# Mutating a minibinder against a MoaD/ThiS family protein

The target is a bacterial MoaD/ThiS family protein.

Target sequence: MSVSIHIPTALRPYADRQATVEAEGGDVAELLQHLVQSHPQLRPHLFTADGQLRSFVNVYVNDEDIRYTGSERTPVKPSDTLSIIPSIAGGCCAGRCCGSHRL

Starting minibinder: PNAYDMIDAMSPSEVRAFLIVLAEVDEGARPIIEQRMREVRSDEDLYKLANGMAMLVMGEKGMSMDEGERYFMRVMELAQQ

Backbone model:
């Protein structure tokens, strides 16, 4: 059972220049572990030495930040899309701060 | 420690200086830093901006982590002048 993970442009050189990578897992933690096992160069960009997701790296499931839904234990279905988005200046961009948190 | 750990080890004023110099030397980073620096509201925002910019620059240039560390160390050295 695989889930599509959207790779931000900045990380694509470390994911064979792919915009989307398929990974297997039932929650965010399993999906990310499968991703970094398949693409080892992604690991230092996503995780600290302690194995924690970096604070400036946001993960979304269907456009919702997982920090509000259960963090790495957020369950994920094959119909869902996981997005990895580096945060810049608090996660807001001009004209979109009051809507949904993207980018 | 990698490039992100180096950034996290700096003080907030050092990170600000780092971002200013990065914007001066890296044409791709300049417009993003100039816009996003105006949106910083806290030290947390500042560190997120710096770490995010480091990721963007390394990805744009296709750098390994080791290459990125050397590049950003040079920027940090210039920022101390």

All structures and binding changes here are computed, not measured, and reflect how a structure prediction model rates each variant's interface.

## p.Gln35Asp/p.Glu39Asn/p.Lys48Glu/p.Leu49Phe

What happens when two polar swaps in the binder's helix 3 accompany a charge reversal and a new aromatic ring in helix 4?

Result: The mutations are predicted to be tolerated, with no gain, so the starting sequence remains the working design. Binder Glu48 rests against target Phe56 as lysine did, suggesting that the side chain's carbon stem matters more than its charge. Binder Phe49 takes over leucine's contact with target Ile88. Positions 35 and 39 make no lasting contact before or after.

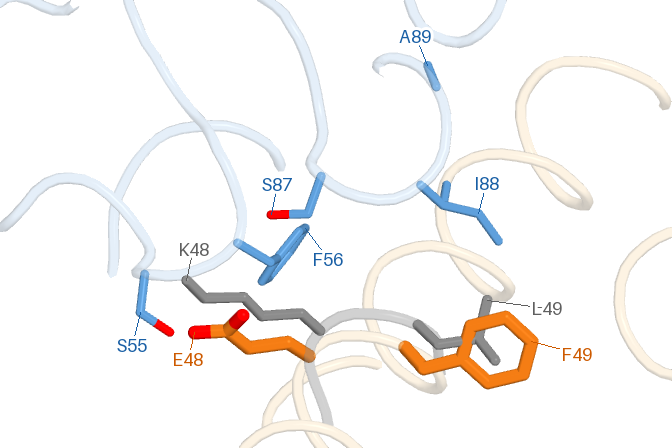
p.Lys48Glu/p.Leu49Phe near target Phe56 and Ile88, with old side chains gray, new ones orange and target residues blue. In every panel, a dashed line is a polar contact in that particular model; the description keeps to bonds found in a majority of the models.

## p.Tyr4Phe/p.Lys48Phe/p.Leu49Lys/p.Asn51Asp

Suppose helix 1 loses a hydroxyl while three helix 4 residues change. How does the design fare?

Result: It comes out far behind in the prediction, with no reliable binding arrangement. Binder Tyr4 lies against target His45, Arg54 and Phe56 and hydrogen-bonds to His45, a bond its hydroxyl could supply but phenylalanine's ring cannot. Lys49 also puts charge where leucine met target Ile88, and positions 48 and 51 both border target Phe56. Any of these changes could contribute.

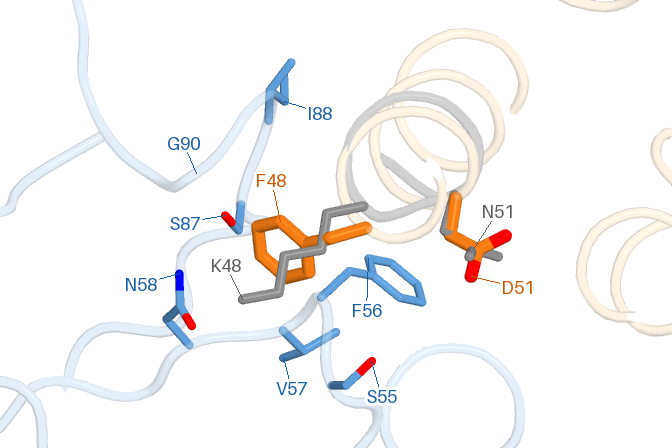
p.Lys48Phe/p.Asn51Asp overlaid on the working design's pose, near target Ser55, Phe56 and Ile88.

## p.Pro1Ser/p.Glu60Asn

What follows from replacing the binder's first residue and removing a negative charge from helix 4?

Result: The pair is expected to enhance affinity and is carried into the working design. Neither position touches the target consistently, before or after, so direct contacts do not explain the gain. In the updated model, binder Arg36 hydrogen-bonds to the backbone of target Ile88, and binder Met53 lies against that residue, while Leu49 and Leu56 only graze the target.

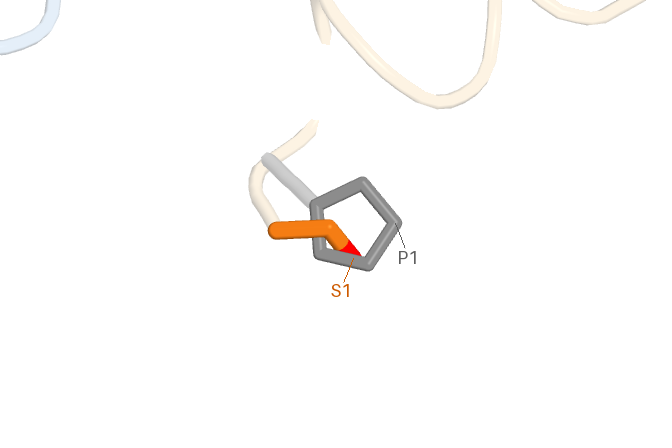
p.Pro1Ser, with no target residue close enough to be drawn.

## p.Arg36Thr/p.Gly52Ile

How do β-branched side chains fare in helices 3 and 4?

Result: They are predicted to be severely damaging, and the model cannot place the binder with confidence. Threonine is probably too short to reproduce binder Arg36's bond to the backbone of target Ile88. Binder Gly52 only brushes target Phe56 and Ile88, and a residue that branches so near the backbone may fit that space poorly.

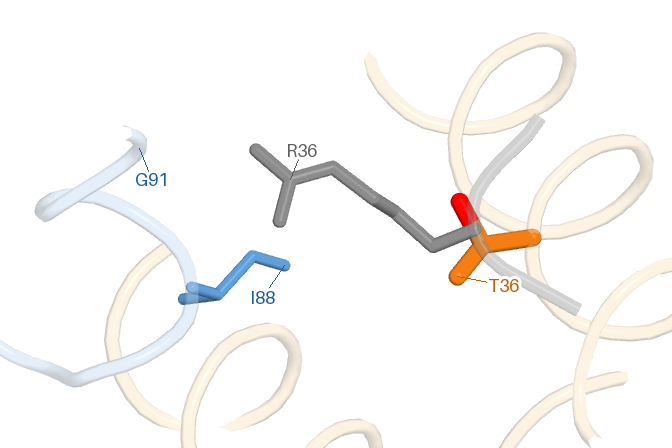
p.Arg36Thr overlaid on the working design's pose, near target Ile88 and Gly91.

## p.Tyr4His/p.Lys48Ala/p.Leu56Phe/p.Gly59Tyr

What if histidine enters helix 1, while helix 4 trades lysine for alanine and gains two rings?

Result: This design is expected to reduce affinity sharply, and its placement is uncertain. Histidine has less reach than binder Tyr4, and alanine lacks the stem that binder Lys48 lays against target Phe56 and Ser87. The new rings replace residues that merely skim target Ala10 and, for Gly59, target Pro13 and Tyr14. Lost packing and crowding are both plausible.

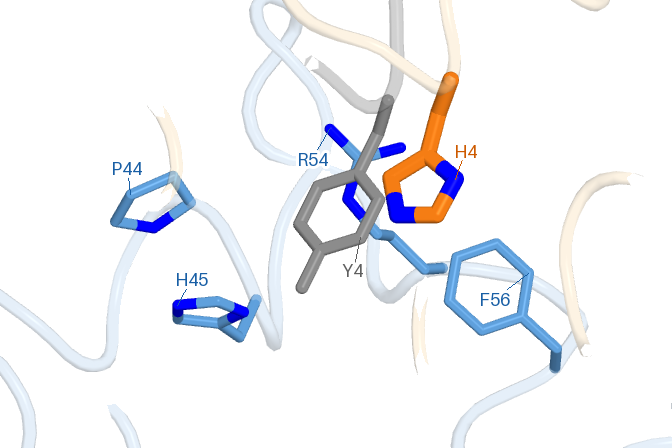
p.Tyr4His beside target Pro44, His45, Arg54 and Phe56.

## p.Met55Arg/p.Leu56Tyr

What do arginine and tyrosine do side by side in helix 4?

Result: The design falls far behind in the prediction, and no convincing complex emerges. Binder Met55 nestles among target Ala10, Leu11, His45, Phe56 and Pro86, a largely nonpolar pocket. Burying arginine's charge there is the likelier problem, since binder Leu56 hardly reaches target Ala10, though neither mutation is tried alone.

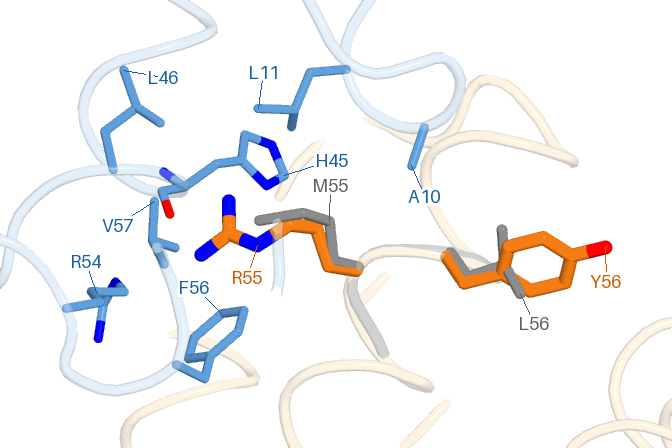
p.Met55Arg/p.Leu56Tyr overlaid on the working design's pose, near target Ala10, Leu11, His45 and Phe56.

## p.Val21Arg/p.Arg36Lys/p.Asn51Gln/p.Leu56Trp

What is the effect of mutations spread across helices 2, 3 and 4?

Result: They are predicted to be tolerated, but bring no advantage and are not kept. Binder Lys36 loses arginine's backbone hydrogen bond and only brushes target Ile88 and Gly90, while binder Trp56 gains packing against Ile88, so the two may offset each other. Binder Gln51 preserves the contact with target Phe56, and position 21 stays clear of the interface.

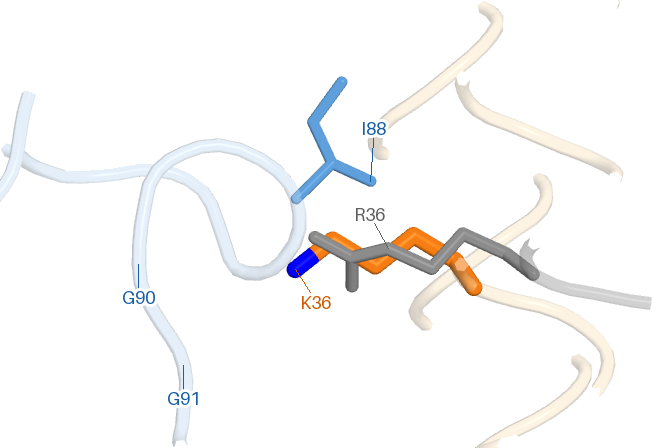
p.Arg36Lys near target Ile88, Gly90 and Gly91.

## p.Asn51Gln/p.Leu56Trp

What do those two helix 4 mutations do by themselves?

Result: Predicted affinity is essentially unchanged, as is the working design. Binder Gln51 again meets target Phe56. Binder Trp56 reaches target Ile88 and Leu103, and binder Arg36 now packs against Ile88 too. Added contact evidently need not improve a prediction, and the idea that tryptophan offsets a loss at position 36 finds little support.

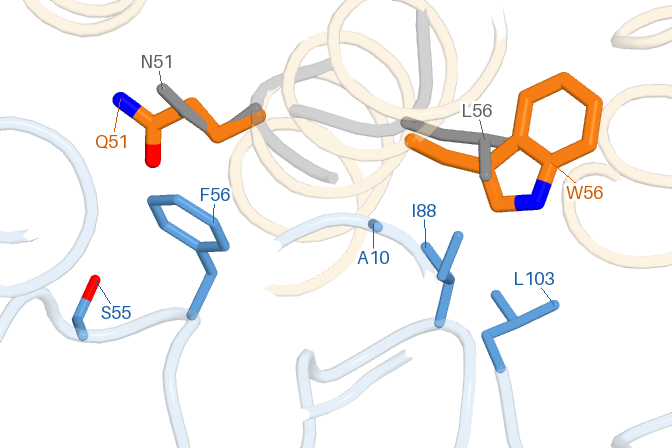
p.Asn51Gln/p.Leu56Trp near target Phe56, Ile88 and Leu103.

## p.Arg36Lys/p.Asn51Asp

What happens when lysine in helix 3 is paired with aspartate in helix 4?

Result: The design comes out level in the prediction and is set aside. Binder Lys36 only grazes target Ile88, Gly91 and Cys92, so arginine's hydrogen bond appears dispensable. Binder Asp51 sits against target Phe56 as asparagine did, making it an unlikely sole cause of the earlier loss that included it.

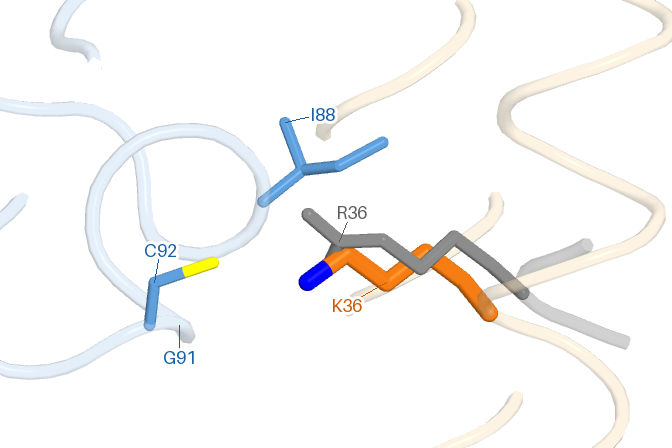
p.Arg36Lys near target Ile88, Gly91 and Cys92.

## p.Tyr4Leu/p.Lys48Arg/p.Leu49Ala/p.Gly52Glu

How does leucine in helix 1 combine with three mutations along helix 4?

Result: The combination is predicted to be highly damaging and yields no dependable pose. Leucine offers neither the ring nor the hydroxyl that binder Tyr4 presents to target His45. Binder Glu52 would bring charge next to the nonpolar target residues Phe56 and Ile88. The changes at 48 and 49 look milder, but their effects cannot be separated out.

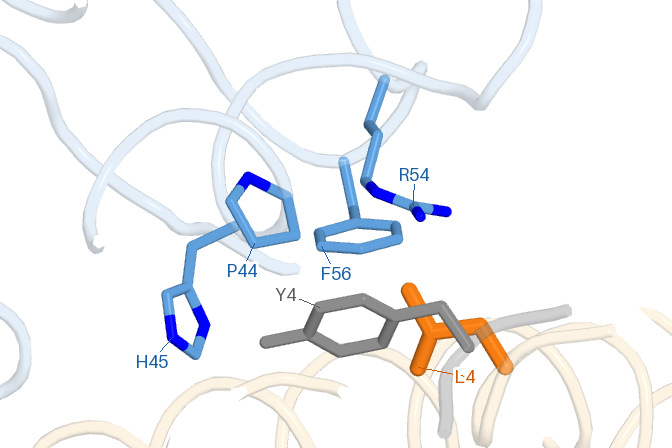
p.Tyr4Leu beside target Pro44, His45, Arg54 and Phe56.

## p.Tyr4Asn/p.Met58Val

What comes of shortening one side chain in helix 1 and another in helix 4?

Result: A large drop in affinity is expected, with the binder's position unresolved. Binder Tyr4 and Met58 both lean on target His45, so smaller residues may leave it poorly covered. Met58 also hydrogen-bonds to target Tyr14 through the backbone, which valine could in principle still do.

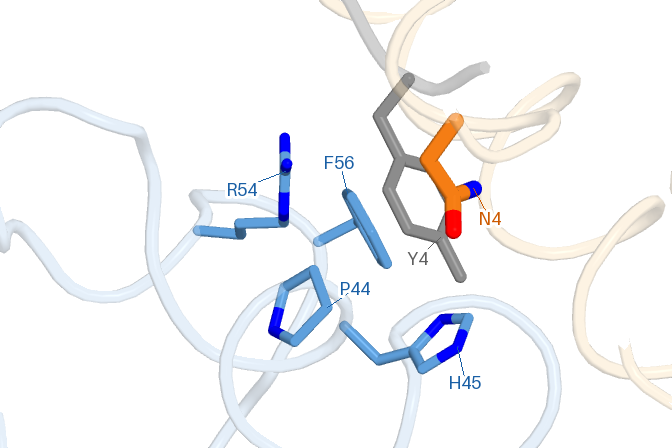
p.Tyr4Asn beside target Pro44, His45, Arg54 and Phe56.

## p.Arg36Leu/p.Glu39Phe/p.Asn51Gln/p.Met63Arg

Suppose helix 3 becomes more hydrophobic, helix 4 takes glutamine and the following loop takes arginine. What then?

Result: The design comes out far behind in the prediction and lacks a credible pose. Binder Arg36 had bonded to target Ile88's backbone, and binder Met63 had used its own backbone to bond to target Tyr14. Binder Glu39 had no steady partner. Gln51 is tolerated elsewhere, which points to the other mutations without singling one out.

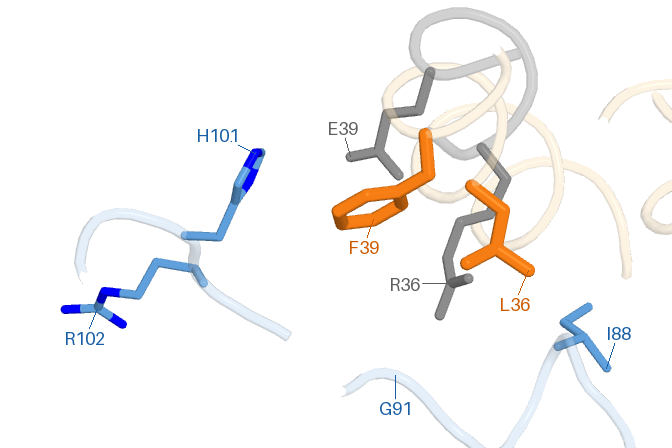
p.Arg36Leu/p.Glu39Phe overlaid on the working design's pose, near target Ile88, His101 and Arg102.

## p.Asn51Met/p.Met53Glu

What if helix 4 gains methionine at one position and trades it for glutamate at another?

Result: This pair is expected to reduce affinity. Binder Met51 keeps the contact with target Phe56, but Glu53 scarcely reaches target Ile88, against which methionine had rested. Swapping a nonpolar contact for a charged group is the more likely cost.

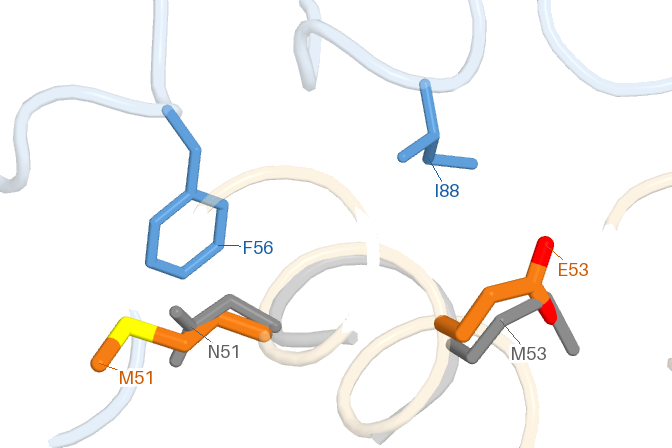
p.Asn51Met/p.Met53Glu near target Phe56 and Ile88.

## p.Tyr4Trp/p.Gly59Tyr

How does the design respond to larger aromatic residues in helices 1 and 4?

Result: They are predicted to be very damaging, and the model finds no trustworthy fit. Tryptophan may not match binder Tyr4's shape or its hydrogen bond to target His45. Binder Tyr59 adds a ring and a hydroxyl near target Ala10, Pro13 and Tyr14. Both designs containing Tyr59 also replace Tyr4, so its own effect is unknown.

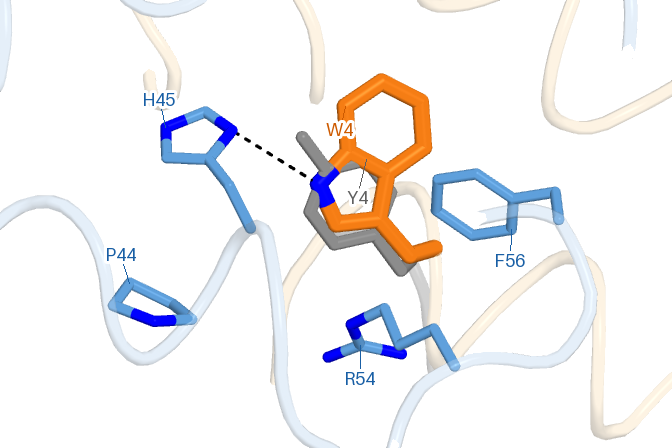
p.Tyr4Trp beside target Pro44, His45, Arg54 and Phe56.

## p.Asn2Glu/p.Arg36Trp/p.Met55Phe/p.Met65Asn

What do rings in helices 3 and 4 bring, together with polar mutations near the N-terminus and in helix 5?

Result: The design lands far behind in the prediction, although a complex still forms in the model. Binder Phe55 keeps methionine's partners and adds target Leu103. Binder Trp36 exchanges the Ile88 bond for packing on target Ala89 and His101. Binder Asn65 hydrogen-bonds to target His45 but loses methionine's packing on Pro44 and His45, and Glu2 loses faint contacts with target Pro44 and Arg54. That lost packing may matter, but the contacts do not readily explain so large a drop.

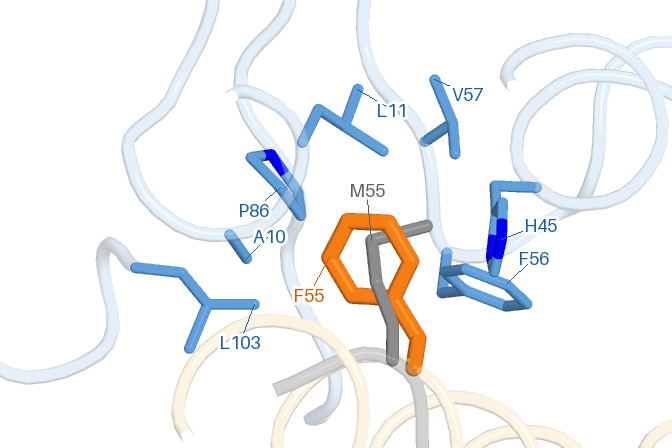
p.Met55Phe among target Ala10, Leu11, His45, Phe56, Pro86 and Leu103.

## p.Tyr4Gln/p.Arg36Met/p.Asn51Asp/p.Met53Glu

Where do glutamine in helix 1, methionine in helix 3 and two acids in helix 4 leave the design?

Result: These mutations are expected to reduce affinity greatly, leaving no reliable pose. They remove binder Tyr4's ring from beside target His45 and alter both Arg36 and Met53, the binder's main contacts with target Ile88. Asp51 is tolerated elsewhere, so these other losses probably weigh more.

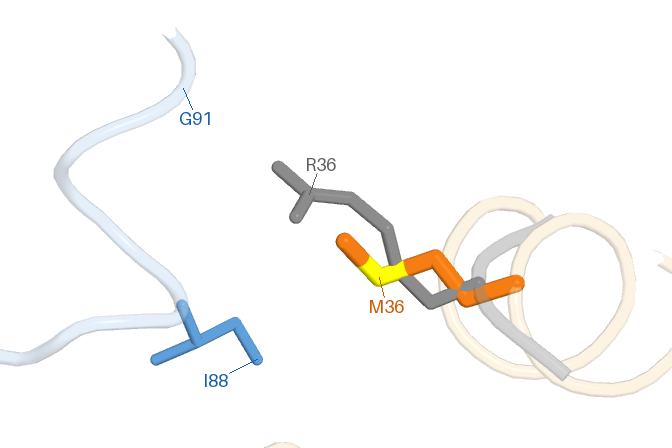
p.Arg36Met overlaid on the working design's pose, near target Ile88 and Gly91.

## p.Asn51Gln/p.Gly52His/p.Gly59Phe/p.Met76His

What happens when two helix 4 glycines become rings, alongside glutamine nearby and histidine in helix 5?

Result: The set is predicted to be advantageous and becomes the working design. Where glycine hardly made contact, binder His52 packs against target Phe56, Pro86, Ser87 and Ile88 and hydrogen-bonds to the Ser87 backbone. Binder Phe59 covers target Thr9, Ala10 and Pro13. Gln51 stays on target Phe56, and position 76 remains out of contact.

The gain comes despite lost contacts between binder Met53 and target Ile88, binder Met55 and target His45, and binder Met58's backbone and target Tyr14. Filling the space beside the glycines is the likely benefit, though neither ring is isolated. The earlier losses with Ile52 and Glu52 therefore seem not to reflect size alone.

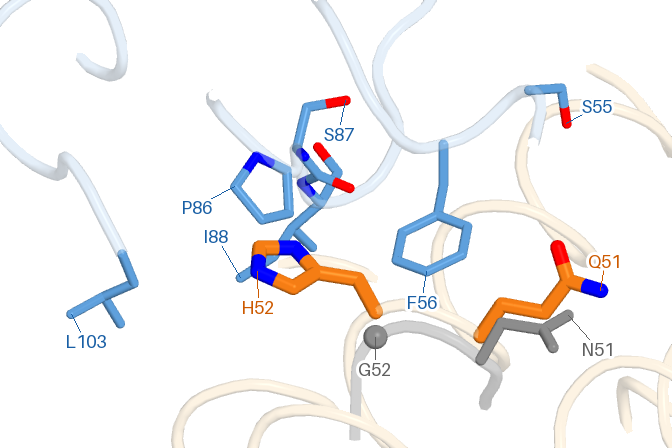
p.Asn51Gln/p.Gly52His near target Phe56, Pro86, Ser87 and Ile88.

## p.Tyr4Arg/p.Phe59Met

What if flexible side chains replace rings in helices 1 and 4?

Result: The design trails far behind in the prediction, with no confidently placed binder, and is not kept. Binder Tyr4 had packed against target Pro44, His45, Arg54 and Phe56, and arginine there may be repelled by Arg54. Methionine may also cover target Thr9, Ala10 and Pro13 less well than binder Phe59 does.

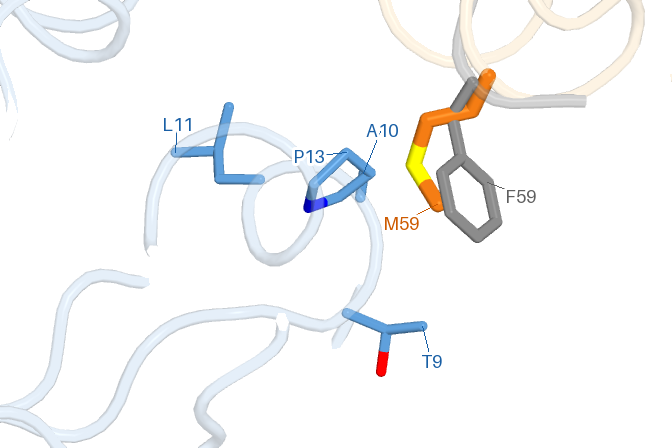
p.Phe59Met overlaid on the working design's pose, near target Thr9, Ala10 and Pro13.

## The design with p.Pro1Ser/p.Asn51Gln/p.Gly52His/p.Gly59Phe/p.Glu60Asn/p.Met76His

This is the best design overall. It comes out far ahead of the starting sequence in the prediction, and its interface is modelled with confidence.

Final minibinder: SNAYDMIDAMSPSEVRAFLIVLAEVDEGARPIIEQRMREVRSDEDLYKLAQHMAMLVMFNKGMSMDEGERYFMRVHELAQQ

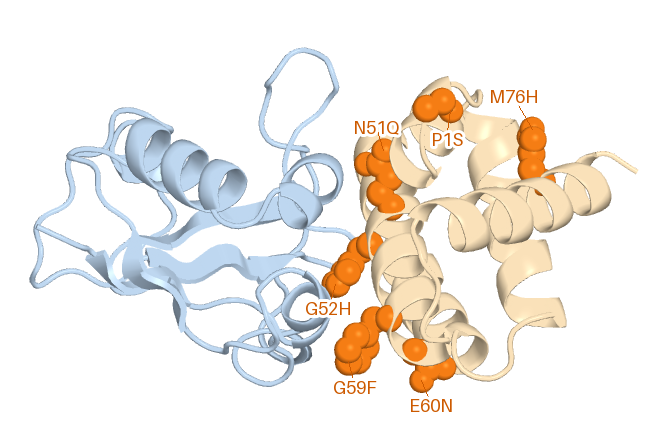
The final complex, with the target pale blue, the binder pale orange and side chains that differ from the start shown as orange spheres.

## What this target wants from a binder

The predictions favor tyrosine at binder position 4, packing around target His45 and hydrogen-bonding to it, with binder Asp5 forming a salt bridge to target Arg54. Every design replacing Tyr4 falls far behind, although each carries other mutations too.

They also favor nonpolar coverage from binder Met55 in the pocket of target Ala10, Leu11, Phe56 and Pro86, and from binder Met65 against target Pro44 and His45. Rings suit the former glycine sites: histidine at 52, which both packs and bonds to target Ser87's backbone, and phenylalanine at 59, over target Thr9, Ala10 and Pro13.

There is more freedom at binder positions 48 and 51 beside target Phe56, where charged or polar residues can keep the contact. Beside target Ile88, position 49 accepts leucine or phenylalanine, and position 36 accepts arginine or lysine. The modelled losses, all from combined mutations, argue against other residues at 36, a β-branched residue at 52, and charge at 52, 53 or 55.